User: I have a 74-residue minibinder and its target, a DUF4844 domain-containing protein from Flavobacterium.

Target: MSKKEDLIIKLLELKSGCKFERNESLFYSGISDNALKMHLNKLLNNSIDDFIFKIKNGADKIEFQKLIEKGVNQFNSFNLDTEERERICLYYEEIMDIIKLESSDGILNKWMYGFDF

Starting design: RERVRRIMEARGLEGLPSERELGPHVMRVRMLRFRLYELEEAGASEEEIEAVMREYEAAHAEVKRLMEEARRRQ

Structure prediction before any mutation:
Amino acid sequence: MSKKEDLIIKLLELKSGCKFERNESLFYSGISDNALKMHLNKLLNNSIDDFIFKIKNGADKIEFQKLIEKGVNQFNSFNLDTEERERICLYYEEIMDIIKLESSDGILNKWMYGFDF
Amino acid sequence: RERVRRIMEARGLEGLPSERELGPHVMRVRMLRFRLYELEEAGASEEEIEAVMREYEAAHAEVKRLMEEARRRQ
């Protein structure tokens, strides 16, 4: 199996999973509002599709980092609390692990806190 | 969940770095937050909640201290 095919399979597994559910290993309570949960899941899945497309077309590190920025900014209109924003960041870190991207160049921290450290 | 969350926000106890940078310290903060939410759901006493809240505040402050220390080394 090619390296690209392996990454795409792992991204598709993430896309198909039940997301924003209670997860005790991460100490995450989950989202109880089903309409919100479904909407956030759809946005995250659209972002995953963007990563799959870029893998197929041979993106570099900077292009993946721009996808992370585009991705997290989708959630700005929902007035989410800190736990949900942290969970979103964890999903993007999982994407980064799958595609072997070592760093978001501070994009995740800046989105979470308004600054990088 | 709502009352505890609002207390955390009012006390400035929000926002954590990614797990990669401060892993065990961040995970302890998340565990204590999770425990607080469970205590509220179970109808735990105000005394019991405040005891765990103090642990949460201390753990959160330690993460903030480590974040500031790391930032200054940049």

How does the design sit on the target?

Expert: Mostly through its second helix. Binder M27, R30, M31 and F34 gather around target F27, while binder R30 and R33 form salt bridges with target E86, and binder E38 with target R22. The binder's N-terminal end pairs with target D81 and E83, the loop after its first helix reaches target E93, D97 and Y113, and its third helix rests against target F115 and F117.

Every structure and outcome here is computed, and none has been checked by experiment. Each binder mutant is compared with the reference, meaning the best design so far.

User: What does R30L do?

Expert: Predicted binding is reduced. Binder R30, in the second helix, lies against target F27 and L90 while pairing with target E86. With leucine, no reliable binding arrangement emerges. Leucine is hydrophobic but shorter and uncharged, so the arginine's reach or charge probably matters. The starting design remains the reference.

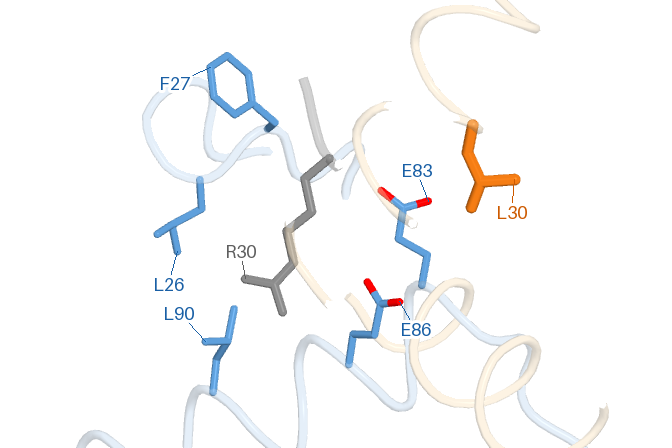
R30L overlaid on the reference pose near target F27, E86 and L90, with the old side chain gray, the new one orange and target residues blue. Throughout, dashed lines are the polar contacts of just the one model drawn; only those that persist from model to model count as bonds in the text.

User: And M27Q?

Expert: Predicted binding is essentially unchanged, so the mutation is not kept. Binder M27 leans on target F27 from the second helix, whereas the more polar glutamine only grazes it. This contact seems to contribute little.

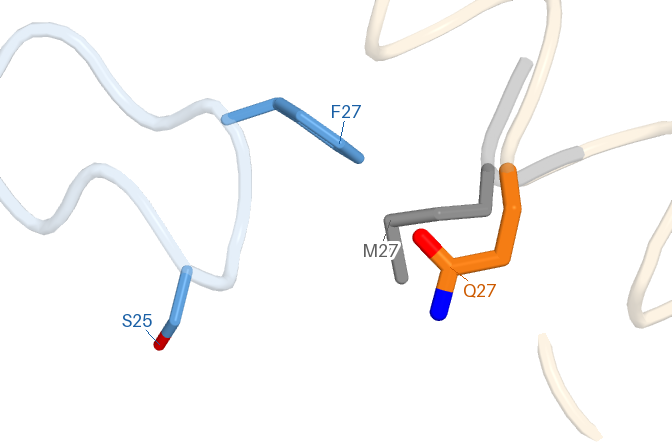
M27Q beside target S25 and F27.

User: What about P17Y?

Expert: It improves predicted binding. In the binder's loop, proline touched target F117. Tyrosine instead settles among target C89, L90, E93, L108 and M112, hydrogen-bonding to target E93 and, through its backbone, to target Y113. The large ring plausibly fills a mostly hydrophobic pocket with a polar edge.

Nearby, binder G15 and E19 gain hydrogen bonds to target T82 and S104 respectively, while binder L16 and S18 lose theirs to target Y113 and E93. This mutant becomes the reference.

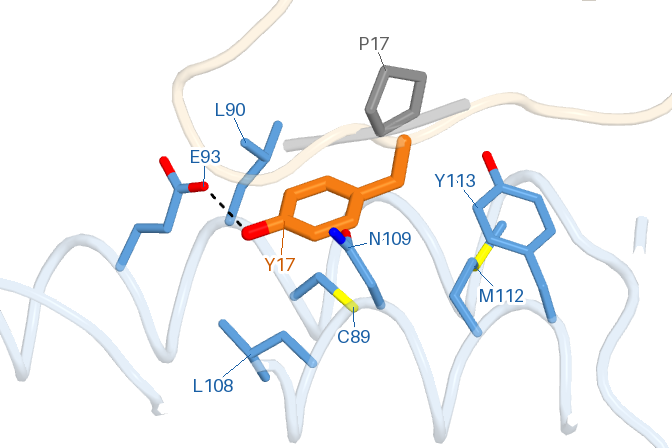
P17Y among target C89, L90, E93, L108, M112 and Y113.

User: What happens with G15R and R30L together?

Expert: Predicted binding is sharply reduced. In the reference, the backbone of binder G15 bonds to target T82, and binder R30 pairs with target E86. The mutant cannot be placed on the target with confidence. R30L was already harmful alone in the starting design, and the share due to G15R cannot be separated.

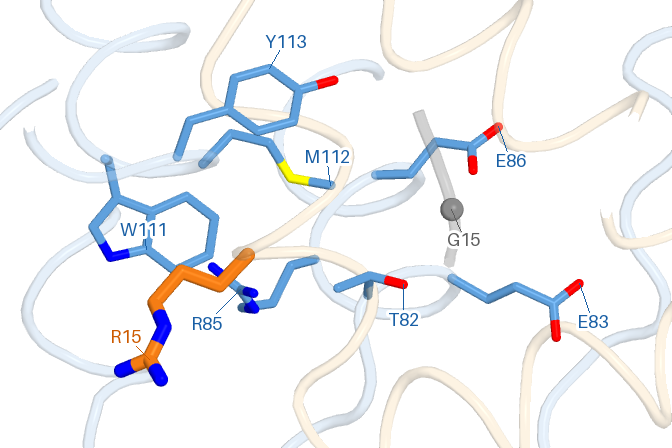
G15R overlaid on the reference pose near target T82, E83 and E86.

User: How does Y17H fare?

Expert: Predicted binding stays about the same. Histidine preserves the hydrogen bonds to target E93 and Y113 and still touches target C89 and M112, though no longer target L90 or L108. Elsewhere, binder R33 and Y37 lose polar links to target E83, and binder R30 leaves target F27. A smaller polar ring appears adequate in this design, but the reference keeps tyrosine.

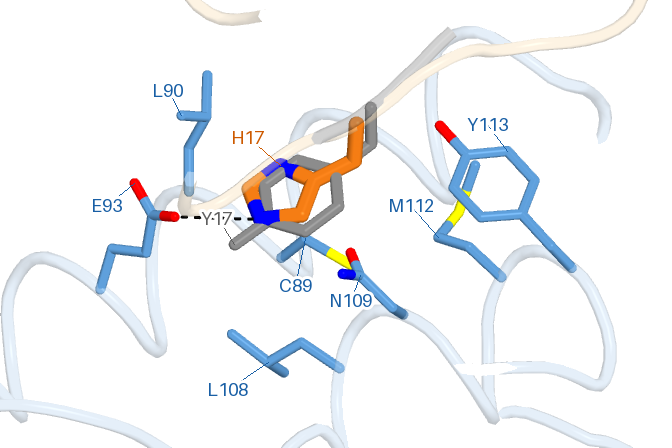
Y17H with target C89, L90, E93, L108, M112 and Y113.

User: And Y17N combined with E19Y?

Expert: The pair reduces predicted binding. Binder N17 keeps the backbone bond to target Y113 but gives up target L90, E93 and L108. Binder Y19 trades the glutamate's hydrogen bonds to target S104 for contact with target N109. Links from binder R33 and Y37 to target E83 also go. An underfilled pocket, the lost bonds or both could be responsible.

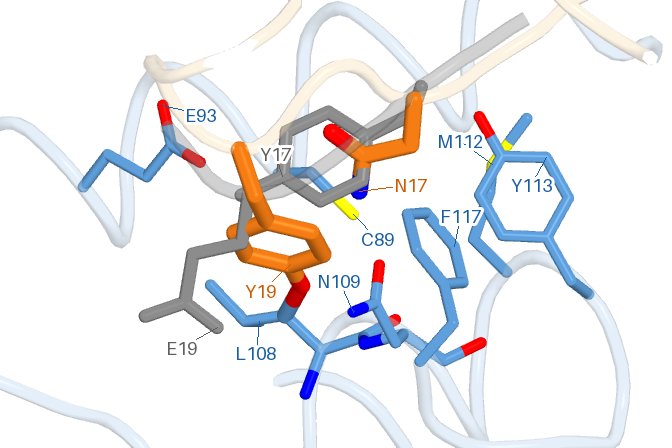
Y17N and E19Y near target C89, E93, N109, M112 and Y113.

User: What does R5K do?

Expert: Predicted binding is improved. From the first helix, binder R5 formed salt bridges with target D81 and E83, and lysine retains only the one to target D81. A positive charge still faces this acidic patch, but the contacts do not explain the gain. R5K joins P17Y in the reference.

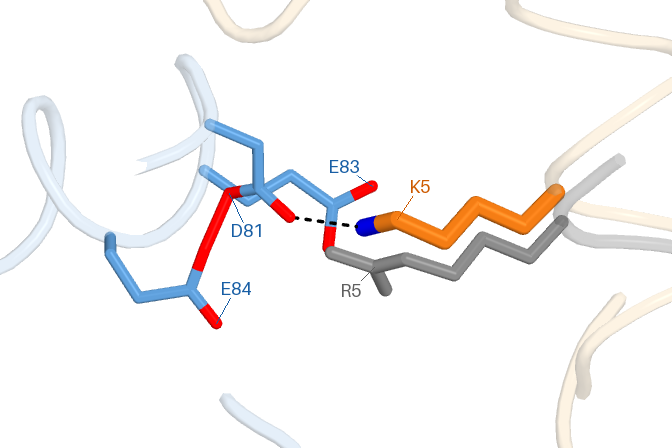
R5K beside target D81, E83 and E84.

User: What about R30E with E38P?

Expert: There is a large reduction in predicted binding, and the modelled placement becomes unreliable. Binder R30 had paired with target E86, and binder E38 with target R22. Glutamate at position 30 would face a like charge, while proline removes the other pairing and may distort the second helix. Either could contribute.

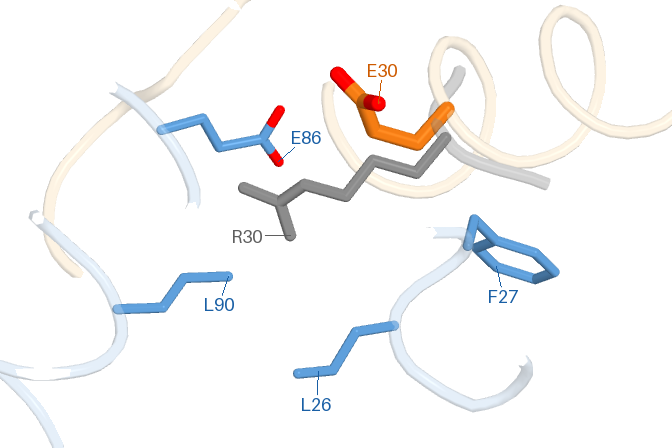
R30E with target L26, F27, E86 and L90.

User: And G15H?

Expert: It greatly reduces predicted binding. Histidine touches target T82 but lacks the backbone hydrogen bond that glycine made there. Binder L16 also loses its backbone bond to target E86, binder Y17 swaps contact with target L90 for target E86, and binder Y37 loses its bond to target E83. Glycine may permit a loop shape that larger residues resist, which would also fit the mutant containing G15R.

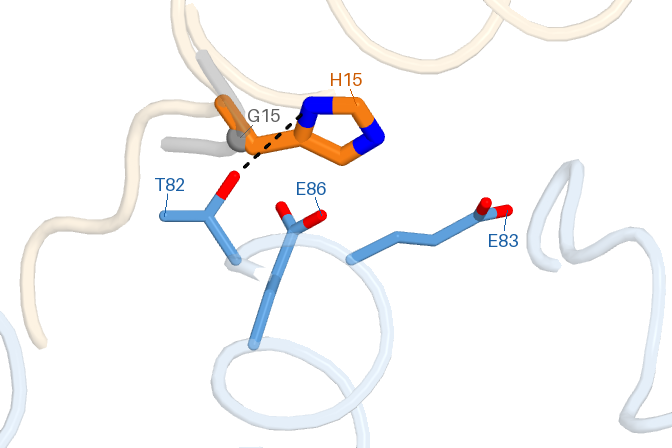
G15H near target T82, E83 and E86.

User: How does F34E turn out?

Expert: Predicted binding is reduced. Binder F34, on the second helix, nestles against target R22, E24, F27 and Y28. Glutamate instead makes a salt bridge with target R22 and a hydrogen bond to target S29. These polar links apparently cannot replace a ring lying against aromatic neighbours.

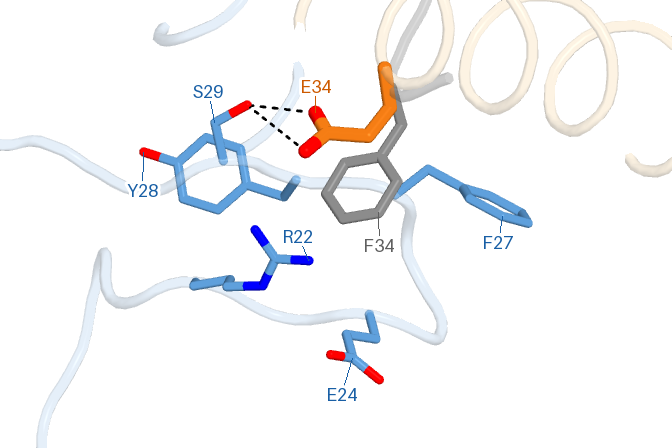
F34E among target R22, E24, F27, Y28 and S29.

User: What about M67I?

Expert: This mutation improves predicted binding. In the third helix, binder M67 touched target Y113 and F117. Isoleucine keeps both and adds target F115, so its branched hydrophobic shape may fit this aromatic cluster more snugly. The reference now carries P17Y, R5K and M67I.

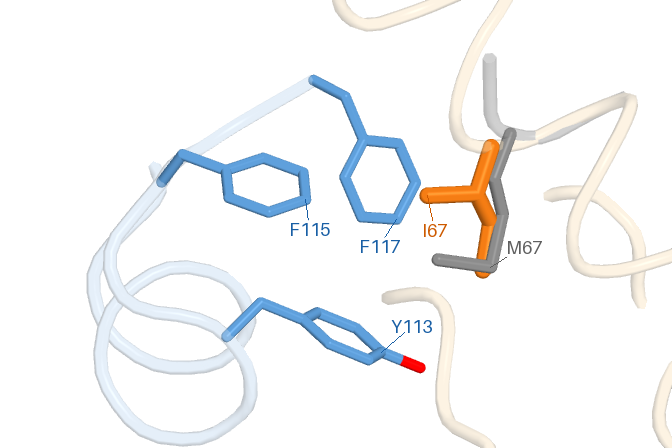
M67I beside target Y113, F115 and F117.

User: What does L16N do?

Expert: Predicted binding is much reduced, with no dependable docked structure. Binder L16 bonded to target E86 through its backbone, which asparagine could also do in principle, so that contact does not explain the loss. Leucine may help hold the loop in shape.

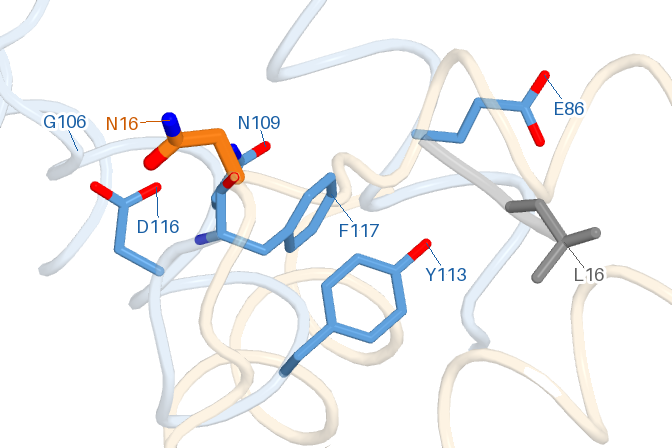
L16N overlaid on the reference pose near target E86, N109 and Y113.

User: And R30E together with F34W?

Expert: They reduce predicted binding by a wide margin. Binder E30 still touches target F27, but puts a negative charge beside target E86, where arginine had a salt bridge. Binder W34 keeps the phenylalanine's partners and adds target S29, while binder E38 loses its pairing with target R22. Charge repulsion is a likely cause, though neither mutation is tested alone.

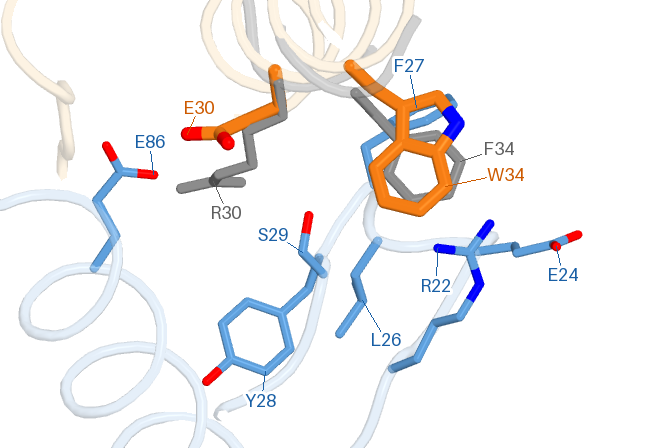
R30E and F34W near target R22, F27, Y28, S29 and E86.

User: How about Y37Q?

Expert: Predicted binding is strongly reduced. Binder Y37, in the second helix, lies against target E83 and hydrogen-bonds to it, whereas glutamine bonds to target S29 instead. The Y17H mutant lost that same hydrogen bond without a clear penalty, which suggests the ring's bulk and packing matter.

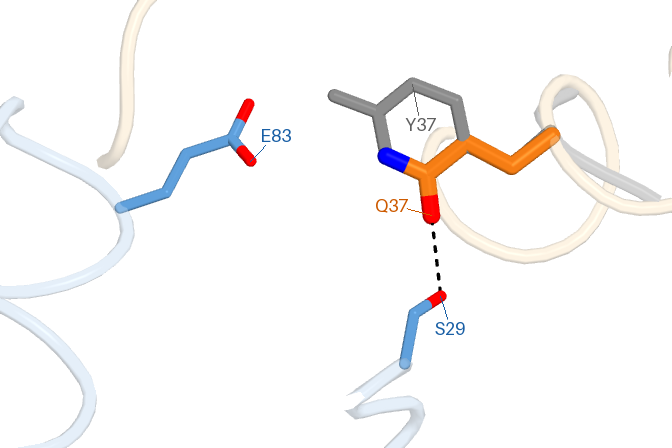
Y37Q with target S29 and E83.

User: What happens with E38H?

Expert: It leaves predicted binding about level and is not carried forward. Binder E38 paired with target R22 but also sat near the negative target E24. Histidine makes no lasting contact, so losing both an attraction and a repulsion may roughly cancel out.

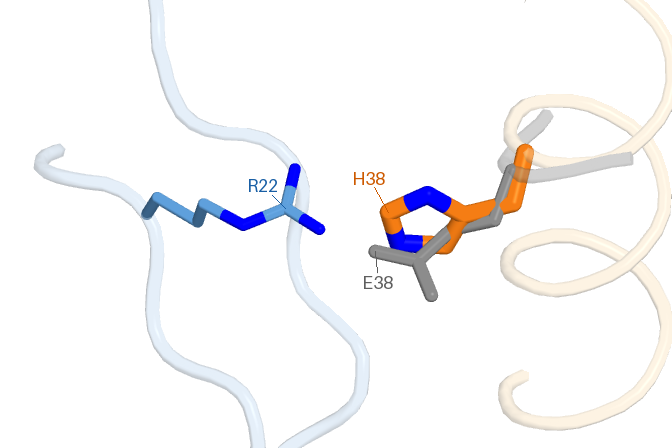
E38H near target R22.

User: And E21A with V26L?

Expert: Predicted binding is improved. Neither binder position, 21 in the loop or 26 in the second helix, touches the target consistently before or after. Binder R20 gains a hydrogen bond to the backbone of target L101, while binder R30 and I67 lose contact with target F27 and F115 respectively. The contacts offer no clear explanation, and the effect may lie within the binder's own fold. Both mutations enter the reference, with neither credited alone.

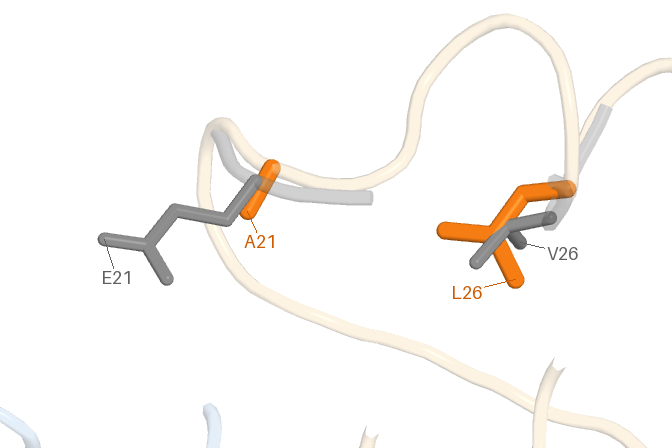
E21A and V26L, with no target residue close enough to be drawn.

User: What does Y17H do in this reference?

Expert: Here it greatly reduces predicted binding. Histidine keeps the hydrogen bonds to target E93 and Y113 but loses the tyrosine's close fit against target E93 and L108. Binder K5 loses a salt bridge it has in this reference with target E83, and binder E38 comes near the like charge of target E24. New contacts from binder E19 to target L108 and binder M27 to target L26 apparently do not compensate.

The same mutation was neutral earlier, so its effect seems to depend on the rest of the binder, although the contacts do not fully explain the difference.

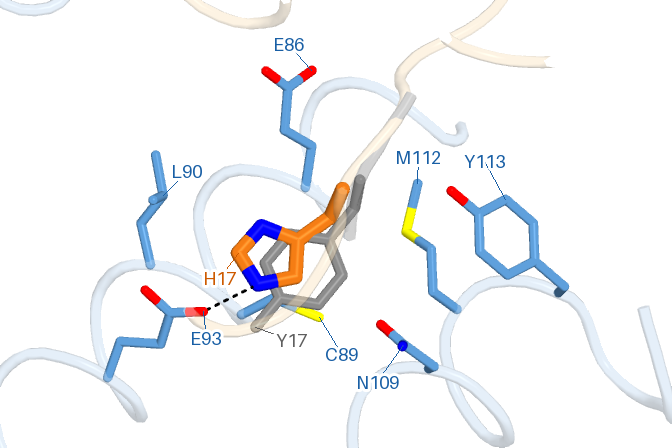
Y17H among target C89, L90, E93, M112 and Y113.

User: What about Q74R?

Expert: Predicted binding is effectively unchanged, so the reference stands. At the binder's C-terminus, glutamine touches target F117 and hydrogen-bonds to its backbone. Arginine stays against that residue but replaces the bond with a salt bridge to target D116, seemingly an even trade.

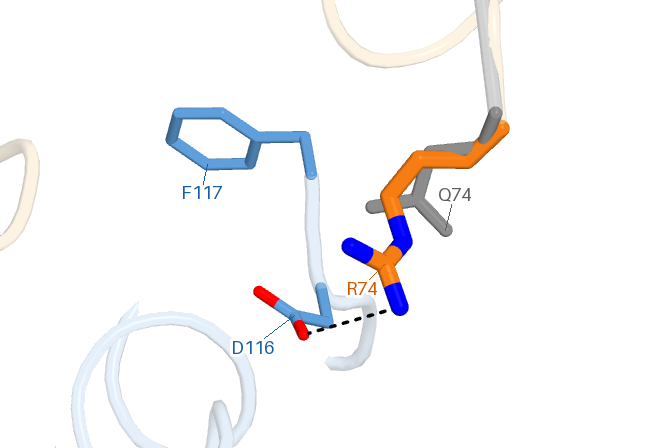
Q74R beside target D116 and F117.

User: Which design comes out best overall?

Expert: The one carrying R5K, P17Y, E21A, V26L and M67I. Its predicted binding is greatly improved over the start, and its interface is modelled with confidence.

Final design: RERVKRIMEARGLEGLYSERALGPHLMRVRMLRFRLYELEEAGASEEEIEAVMREYEAAHAEVKRLIEEARRRQ

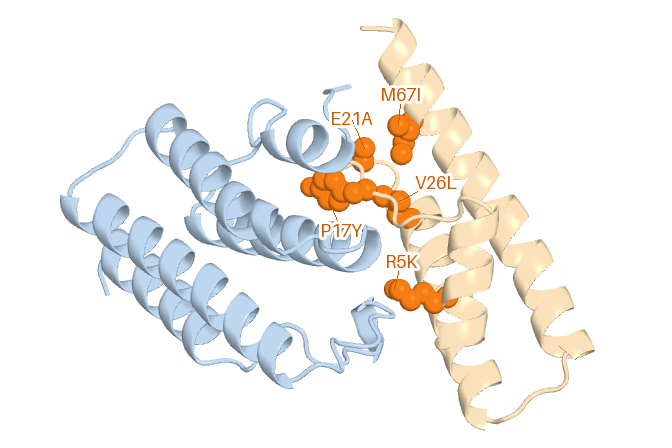
The whole final complex, with the target pale blue, the binder pale orange and side chains that differ from the start as orange spheres.

User: So what does this target want from a binder?

Expert: The predictions favor a loop anchored by tyrosine at binder position 17, filling the pocket of target C89, L90, L108 and M112 and bonding to target E93. Beside it they favor binder G15 and L16, whose backbones bond to target T82 and E86. Binder E19 and R20 add polar links to target S104 and D97, though neither is tested alone.

On the binder's second helix, they favor arginine at 30 facing target E86, phenylalanine at 34 against target F27 and Y28, and tyrosine at 37 against target E83. Elsewhere on the binder, lysine at 5 suits the acidic patch at target D81, and isoleucine at 67 suits the aromatic cluster around target F117. Binder A21 and L26 help as a pair, while binder positions 27, 38 and 74 tolerate the substitutions tried.

The predictions argue against removing or reversing the charge at binder position 30, adding bulk at 15, putting asparagine at 16, or replacing the rings at 34 and 37 with smaller polar side chains. Shrinking the ring at 17 is also risky, since a change tolerated in one design can be costly in another.